Editing an antibody Fv against a ubiquitin-like protein from Blastocystis

The starting design is an antibody Fv that sits across several strands and loops of its target, a ubiquitin-like protein from Blastocystis.

Target sequence: MDFVAKKETGEAKPEGEDTIVIRVCDSEGNNVHFRVKSNTKMKKVFKNYSSKMGRDQSYFRFMYDGRCIGQDDTPESLGMEDGDHIDCELEQVGGF

Starting design: VH: EVQLQQSGPELVQPGASVKISCKTSGYDFTYYLMHWVKQSHGKSLEWIGGIMPLYDKTSYKQSFKDKATLTVDKSSSTAYMELNSLTSEDSAVYYCATGMLKYWGQGTLVTVSA VL: DILLTQSPAILSVSPGERVSFSCRASQSVSIKLHWFQQRINGSPRLLIEYASSLKSGIPSRFSGSGSGTDFTLTINSVESEDIADYYCQQTLSTPTTFGSGTKLEIK

Predicted structure:
Amino acid sequence: MDFVAKKETGEAKPEGEDTIVIRVCDSEGNNVHFRVKSNTKMKKVFKNYSSKMGRDQSYFRFMYDGRCIGQDDTPESLGMEDGDHIDCELEQVGGF
Amino acid sequence: EVQLQQSGPELVQPGASVKISCKTSGYDFTYYLMHWVKQSHGKSLEWIGGIMPLYDKTSYKQSFKDKATLTVDKSSSTAYMELNSLTSEDSAVYYCATGMLKYWGQGTLVTVSA
Amino acid sequence: DILLTQSPAILSVSPGERVSFSCRASQSVSIKLHWFQQRINGSPRLLIEYASSLKSGIPSRFSGSGSGTDFTLTINSVESEDIADYYCQQTLSTPTTFGSGTKLEIK
């Protein structure tokens, strides 16, 4: 399970594994990339992102296509595709 | 098929209030932000505010905090915006929109008569 | 609030011409800049998300580019159905804001 940001090299995916890149865009203009499997629970992305930003996860709200993302959602359950964006907003301002 | 169906046109007198409805279908209403947008005749779009039905949480543009009130009824998948103390400056088309503004209602014309 | 300045206010072109719409932000919005079309008496229609991501169902003659403060929407061969107002929107900072719009006219 790979949550490390990667440069795309144009290489074929590893045999026997489907992963997608998701892009977390925050309110400060940062754009952090994660490579995940389609069944990765989003709480893992939120934990890694929040740790990278030095904040508790409750400080943020994560949105996909205008939808609030739950901790047990997956890229598959959300219908995400490779290169899709997630918006990360500050919870303290009402999430908008 | 996602649909946002707004209530019909309103002709109201100054000082009155109006409550615009936005009935939704075809998606999971509870999990998506609902936005409200004002468009005065011949002018650009202005964000009024939004509501997250999941938590019943609202955010407003500062200029609309004393003008608009956003609510939802989760059981009927319907969002509402109430505008109070209407003046001629409030005459506009009002839209609801969701899904990062991919889906829009048809608009509700509010006309405040002199 | 982030001001989005669209120029020109009116574009008048012939069918088949390439046209570009400019949107400039008063401060960086990274790639959180989106483009809408609004035909007369219609609701806004989302064309482009995140500066350059073409929405499903939008004709491929539309494209977007830019990041930071300067953004461009391009129609590579204008058709009569493209007569509309075009707006940019930023979603980096609350409140989300829209540009003043550019009206596309066909000669």
């Amino acid at each position: 399970m790979d949550f490390v940001a990667k440069k795309e090299t144009g290489e074929a995916k590893p045999e026997g594994e489907d992963t997608i890149v998701i892009r977390v865009c925050d309110s400060e203009g940062n754009n952090v990339h994660f490579r995940v499997k389609s069944n990765t629970k989003m709480k893992k992305v939120f934990k890694n992102y929040s740790s990278k930003m030095g904040r508790d996860q409750s400080y943020f709200r994560f949105m996909y296509d205008g939808r609030c993302i739950g901790q047990d959602d997956t890229p598959e359950s959300l219908g995400m595709e490779d290169g899709d964006h997630i918006d990360c907003e500050l919870e303290q301002v009402g999430g908008f | 098929e996602v649909q946002l169906q707004q209530s019909g046109p309103e002709l109201v007198q100054p000082g009155a209030s109006v409550k615009i409805s936005c009935k939704t279908s075809g998606y999971d209403f509870t999990y998506y932000l609902m936005h409200w947008v004002k468009q005065s005749h011949g002018k650009s779009l202005e964000w009024i505010g939004g509501i997250m039905p999941l938590y019943d949480k609202t955010s407003y543009k500062q200029s609309f905090k004393d003008k608009a009130t956003l609510t939802v009824d989760k059981s009927s998948s319907t969002a509402y915006m109430e505008l109070n103390s209407l003046t001629s400056e409030d005459s506009a088309v009002y839209y609801c929109a969701t899904g990062m503004l991919k889906y829009w209602g048809q608009g509700t014309l509010v006309t405040v008569s002199a | 609030d982030i001001l989005l300045t669209q120029s020109p206010a009116i574009l008048s072109v012939s069918p088949g011409e390439r046209v570009s719409f400019s949107c400039r932000a008063s401060q960086s919005v990274s790639i959180k800049l989106h483009w809408f079309q609004q035909r007369i008496n219609g609701s806004p229609r989302l064309l482009i998300e995140y500066a350059s991501s073409l929405k499903s169902g939008i004709p491929s003659r539309f494209s977007g580019s830019g990041s930071g403060t300067d953004f461009t929407l391009t129609i590579n061969s204008v058709e009569s159905e493209d007569i509309a107002d075009y707006y940019c929107q930023q979603t980096l900072s609350t409140p989300t804001t829209f540009g003043s719009g550019t009206k596309l006219e066909i000669k």

Every structure and binding outcome here comes from computation, not experiment. Binder residues are marked HC (heavy chain) or LC (light chain) and numbered sequentially along each chain; unmarked residues belong to the target.

HC Tyr31 and HC Leu33 form backbone hydrogen bonds with Cys68 and Gly66, and both chains gather around the target's terminal Phe96. LC Lys32 makes salt bridges with Asp87 and Glu89, while LC Tyr50 lies against His85. Each mutant is compared with the parent sequence, meaning the best design so far.

The first mutant is HC M100R, replacing a methionine that rests against Asp65. The edit appears beneficial to predicted binding and enters the parent sequence. Arginine keeps that contact and adds salt bridges to Asp65 and Asp87, so its positive charge probably suits this acidic patch.

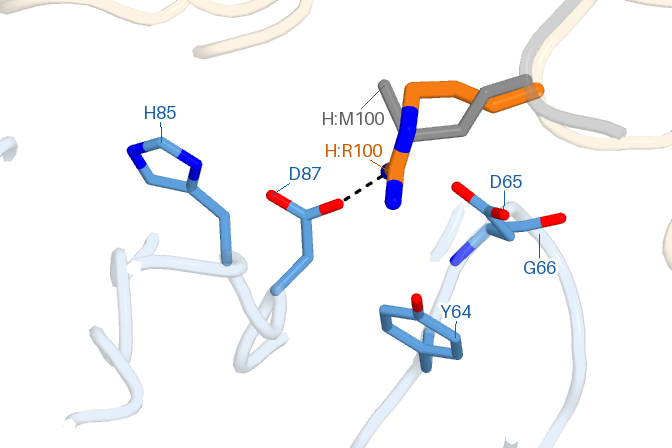
HC M100R near target Asp65 and Asp87, with the old side chain gray, the new one orange and target residues blue. Each close-up shows one of several predicted models, with close polar atoms joined by dashes; the description keeps to bonds found in a majority of the models.

HC R100D/LC S30T changes that arginine and a serine hydrogen-bonded to the Gly29 backbone. The short version: likely worse binding. Aspartate reaches the backbone of Asp65 and Gly66 but puts negative charge beside Asp65 and Asp87, and threonine loses the bond to Gly29. Repulsion is a plausible cause, though either edit may contribute.

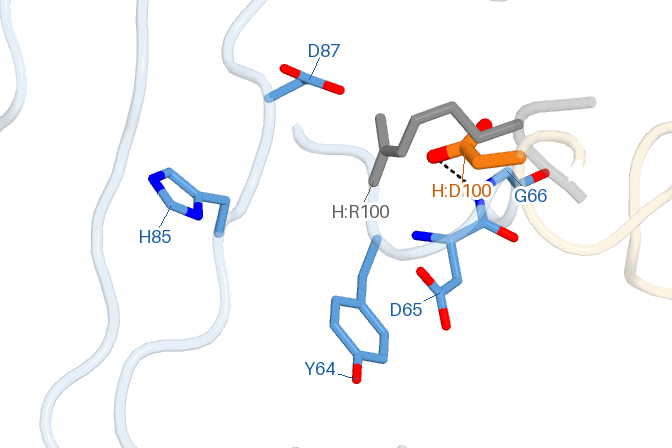
HC R100D near target Asp65, Gly66 and Asp87.

HC Y32L replaces a tyrosine lying against Gly66 and Arg67. With it, the binder likely ranks far below the parent sequence. No reliable pose emerges, so contacts cannot explain the drop.

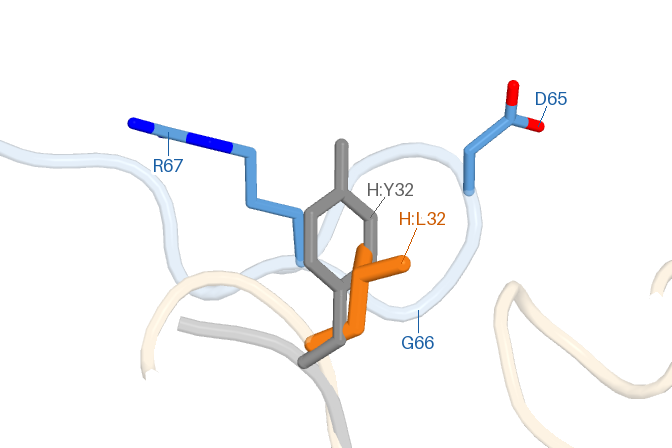
HC Y32L, overlaid on the earlier pose, near target Gly66 and Arg67.

HC Y55F/K57E alters a tyrosine that now only grazes Arg61 and Cys68, and a lysine that brushes Glu91, Val93 and Phe96. The pair appears beneficial to modelled binding and is kept. Phenylalanine settles against Arg61 and Cys68, and glutamate forms a salt bridge with Arg61. The starting design had lysine near that arginine, so both charge matching and closer packing may help.

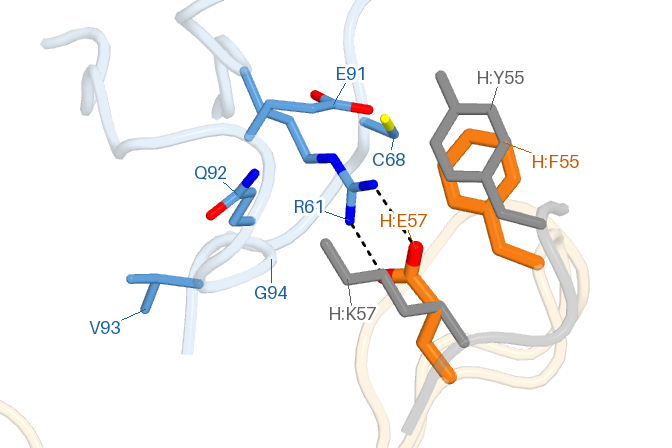
HC Y55F/K57E near target Arg61 and Cys68.

HC I51T/L101P changes an isoleucine that scarcely reaches Phe96 and a leucine with no lasting target contact. In short, binding is likely better, and both edits carry forward. Neither new residue gains a contact, but HC Lys102 now forms a salt bridge with Asp65, while HC Arg100 loses its packing and a backbone hydrogen bond there. Proline may reshape the loop, although its effect is not isolated.

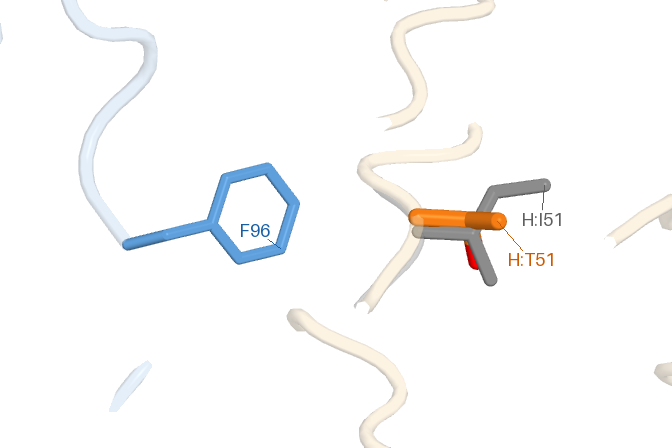
HC I51T near target Phe96.

HC L33Y/LC Y50E replaces the leucine touching Met63 and Phe96 and the tyrosine touching Cys25, His85 and Asp87. This mutant likely ranks far below the parent sequence, and its pose is uncertain. A larger ring may crowd the leucine's site, and glutamate may repel Asp87.

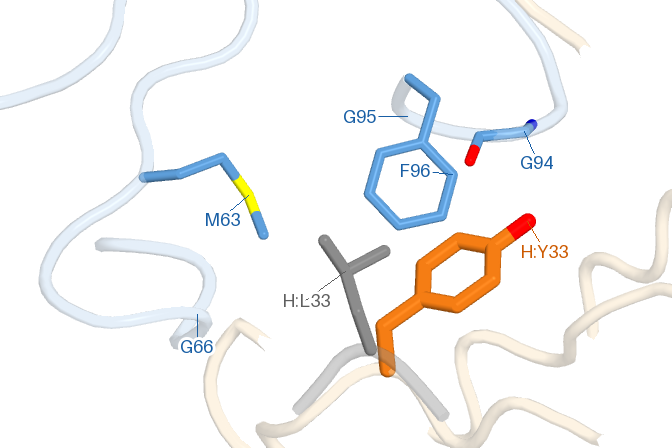
HC L33Y near target Met63 and Phe96.

HC L33G/LC I31S removes that same leucine side chain, along with an isoleucine resting on Asn31. The pair appears strongly detrimental to predicted binding. Glycine keeps the backbone bond to Gly66 but no longer covers Met63 or Phe96, and serine lets go of Asn31. HC His35 and HC Met52 gain contacts, apparently without making up for the lost packing.

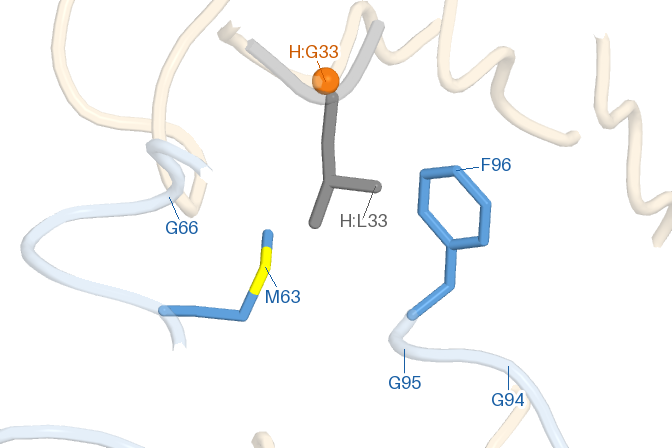
HC L33G near target Met63, Gly66 and Phe96.

HC T51W/LC Y50T changes a threonine at the edge of Phe96 and the tyrosine that contacts Cys25 and His85 and hydrogen-bonds to Asp87. The short version: likely much worse binding. Without a dependable pose, crowding by tryptophan and loss of the tyrosine's contacts remain only possible explanations.

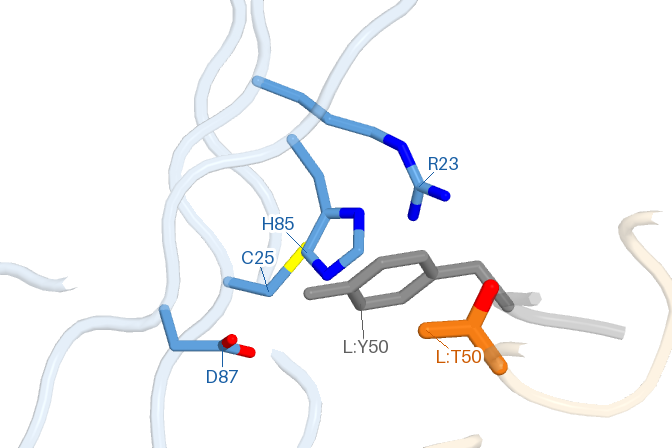
LC Y50T near target Cys25, His85 and Asp87.

HC Y32V/LC L92I replaces the tyrosine on Gly66 and Arg67 and a leucine on Ser27. With these edits, the binder likely ranks above the parent sequence, and both are adopted. Valine touches Arg67 and isoleucine touches Ser27, while LC Ser30 loses Gly29. These contacts do not explain the gain. Since leucine at HC position 32 fared so poorly, smaller size alone cannot be the reason; valine's branching near the backbone may matter, as may the LC edit.

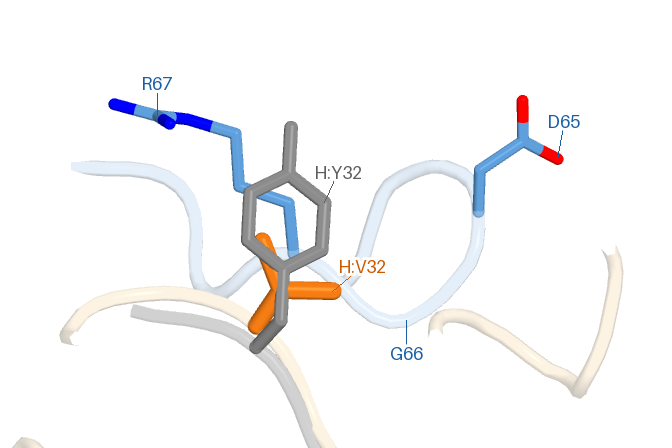
HC Y32V near target Gly66 and Arg67.

HC G99N/LC T94S changes a glycine that skims Asp65 and Gly66, and a threonine that lies against Phe96 and bonds to its backbone. The pair appears very detrimental to computed binding. Asparagine bonds to the Asp65 backbone, but serine loses its hydrogen bond and hardly meets Phe96. A looser hold on the target's tail and strain from replacing glycine could both contribute.

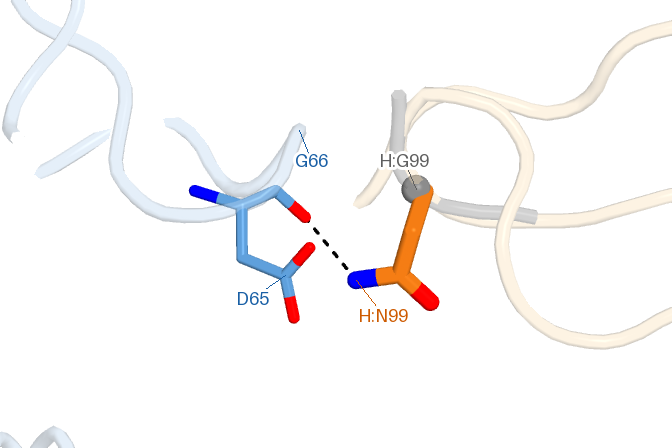
HC G99N near target Asp65 and Gly66.

HC D28N alters an aspartate in faint contact with Arg67. In brief, binding is likely unchanged, and the edit is not kept. Asparagine has no stable contact, as fits a peripheral position. HC Tyr31 and HC Trp47 lose packing on Arg67 and Phe96, respectively, at no evident cost.

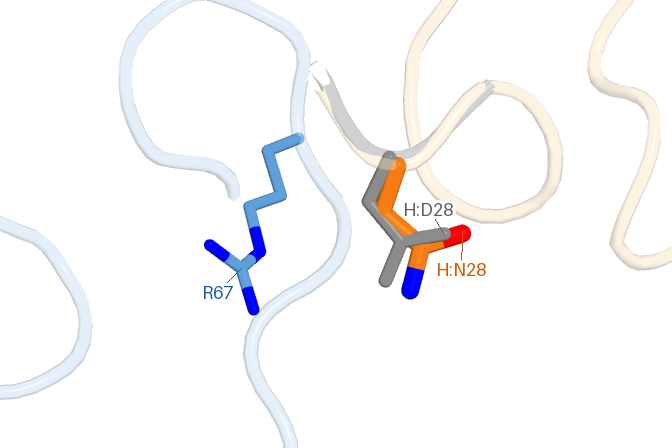
HC D28N near target Arg67.

HC S59T/G99N replaces a serine against Phe96 and the glycine beside Asp65. The mutant likely ranks below the parent sequence as a binder. Threonine loses Phe96, and asparagine again bonds to the Asp65 backbone. That extra bond seems insufficient to offset the lost packing or any strain in the loop.

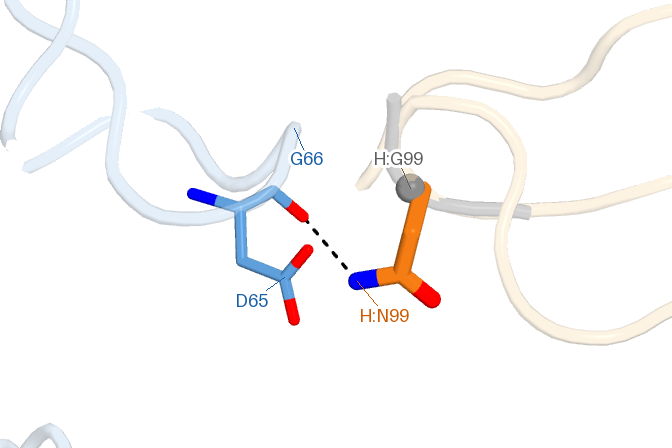
HC G99N beside target Asp65 and Gly66.

HC S59N changes only the serine against Phe96. It appears inconsequential for predicted binding, so serine stays. Asparagine preserves the contact, which probably explains the tolerance.

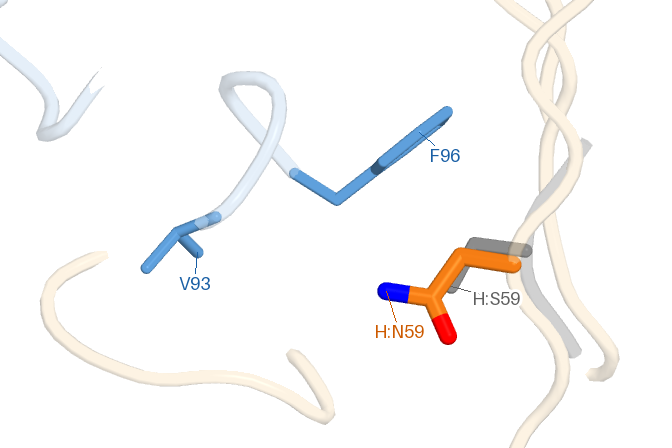
HC S59N near target Val93 and Phe96.

HC K102N replaces the lysine paired with Asp65. The short version: likely no change in binding, and lysine remains. Asparagine touches Asp65 and hydrogen-bonds to it, perhaps compensating for the salt bridge.

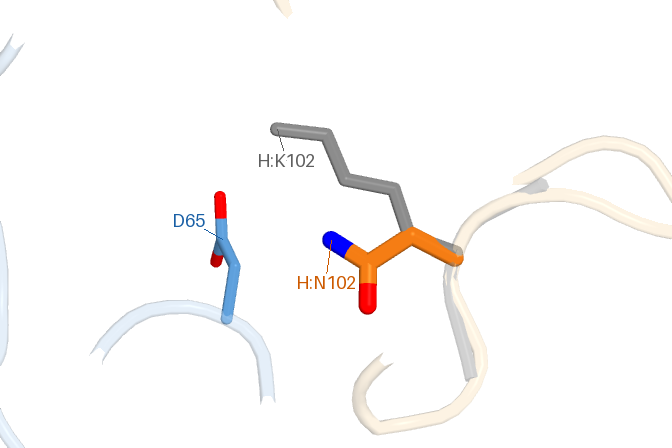
HC K102N near target Asp65.

HC T51H/G99A changes two residues with glancing contacts, the threonine by Phe96 and the glycine by Asp65 and Gly66. With both, the binder likely ranks below the parent sequence. Histidine still only brushes Phe96, and alanine rests on Asp65. The contacts show no clear penalty, though the loop may need glycine's backbone freedom.

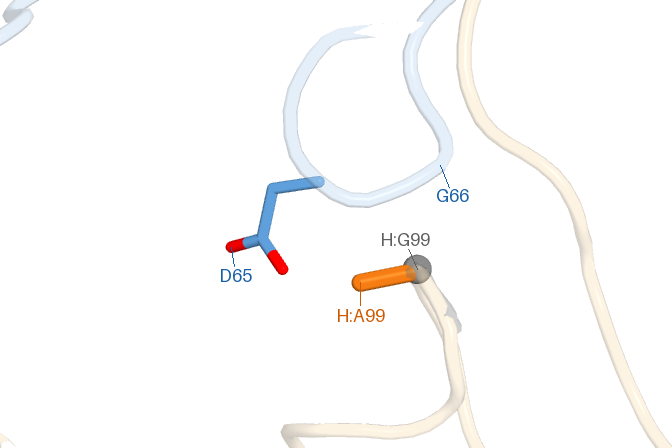
HC G99A near target Asp65 and Gly66.

HC L33K/LC K32G replaces the leucine on Met63, Gly66 and Phe96 and the lysine that contacts Cys25 and Asp26 and pairs with Asp87 and Glu89. The combination appears highly detrimental to modelled binding, and no trustworthy pose results. Presumably it brings charge into a hydrophobic site while removing charge from an acidic one.

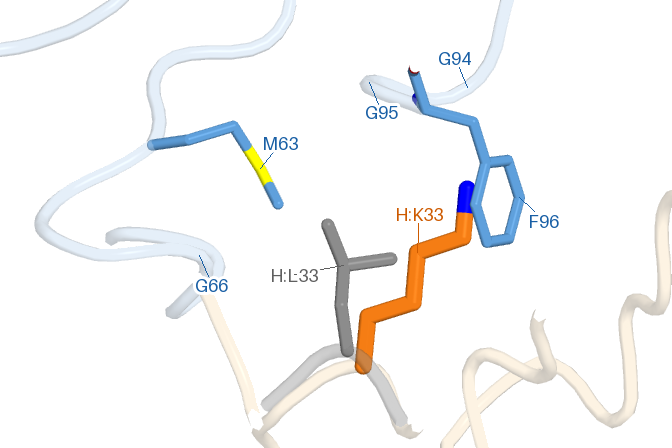
HC L33K, overlaid on the earlier pose, near target Met63 and Phe96.

HC Y31F/G99N alters the tyrosine on Arg67 and Cys68 and the glycine beside Asp65. In short, binding is likely worse. Phenylalanine keeps the tyrosine's contacts, and asparagine bonds to the Asp65 backbone. Suspicion falls on losing glycine, since every mutant replacing it ranks lower, although none does so alone.

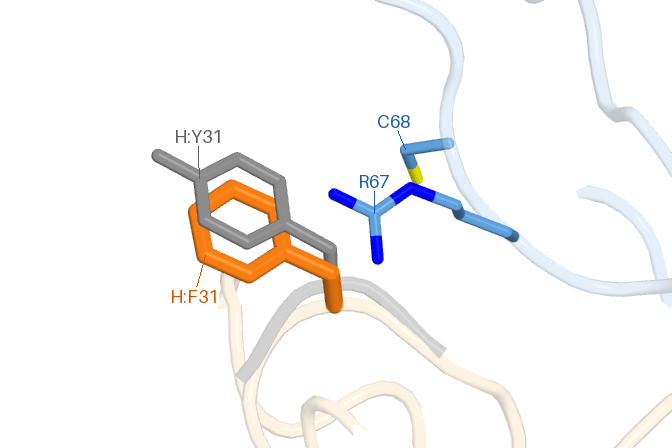
HC Y31F near target Arg67 and Cys68.

HC L54F/R100P changes a leucine on Cys68 and the arginine paired with Asp65. With these edits, the binder likely ranks far below the parent sequence. Phenylalanine still meets Cys68, and proline touches Asp65 without a salt bridge. Losing the charge may be costly, though backbone restriction or the larger ring could also matter.

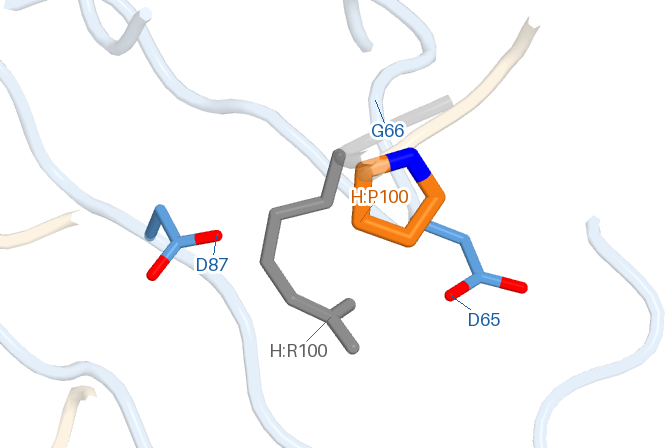
HC R100P near target Asp65 and Asp87.

The best design carries HC Y32V/I51T/Y55F/K57E/M100R/L101P and LC L92I. It is predicted to bind far better than the starting design, with a confidently modelled interface.

Final design: VH: EVQLQQSGPELVQPGASVKISCKTSGYDFTYVLMHWVKQSHGKSLEWIGGTMPLFDETSYKQSFKDKATLTVDKSSSTAYMELNSLTSEDSAVYYCATGRPKYWGQGTLVTVSA VL: DILLTQSPAILSVSPGERVSFSCRASQSVSIKLHWFQQRINGSPRLLIEYASSLKSGIPSRFSGSGSGTDFTLTINSVESEDIADYYCQQTISTPTTFGSGTKLEIK

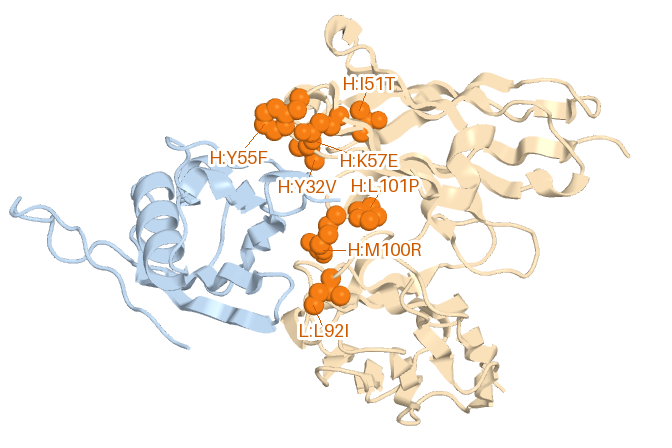
The final complex, with the target pale blue, the binder pale orange and side chains that differ from the start as orange spheres.

The predictions favor a binder that complements this target's charges: HC Arg100 at Asp65, LC Lys32 at Asp87 and Glu89, and HC Glu57 at Arg61, with HC Phe55 packed alongside. Of these, only HC Arg100 is supported by a single edit. HC position 102 accepts either lysine or asparagine against Asp65.

They also favor a medium-sized hydrophobic side chain, HC Leu33, on Met63 and Phe96, and the ring and hydroxyl of LC Tyr50 at His85 and Asp87. LC Thr94 and HC Trp47 hold Phe96, joined by serine or asparagine at HC position 59. Backbone bonds to Gly66 and Cys68 flank a compact HC Val32.

The predictions argue against leucine at HC position 32. Less directly, from paired edits, they disfavor aspartate or proline at HC position 100, bulky rings at HC position 51, and replacing HC Leu33, HC Gly99, LC Lys32, LC Tyr50 or LC Thr94.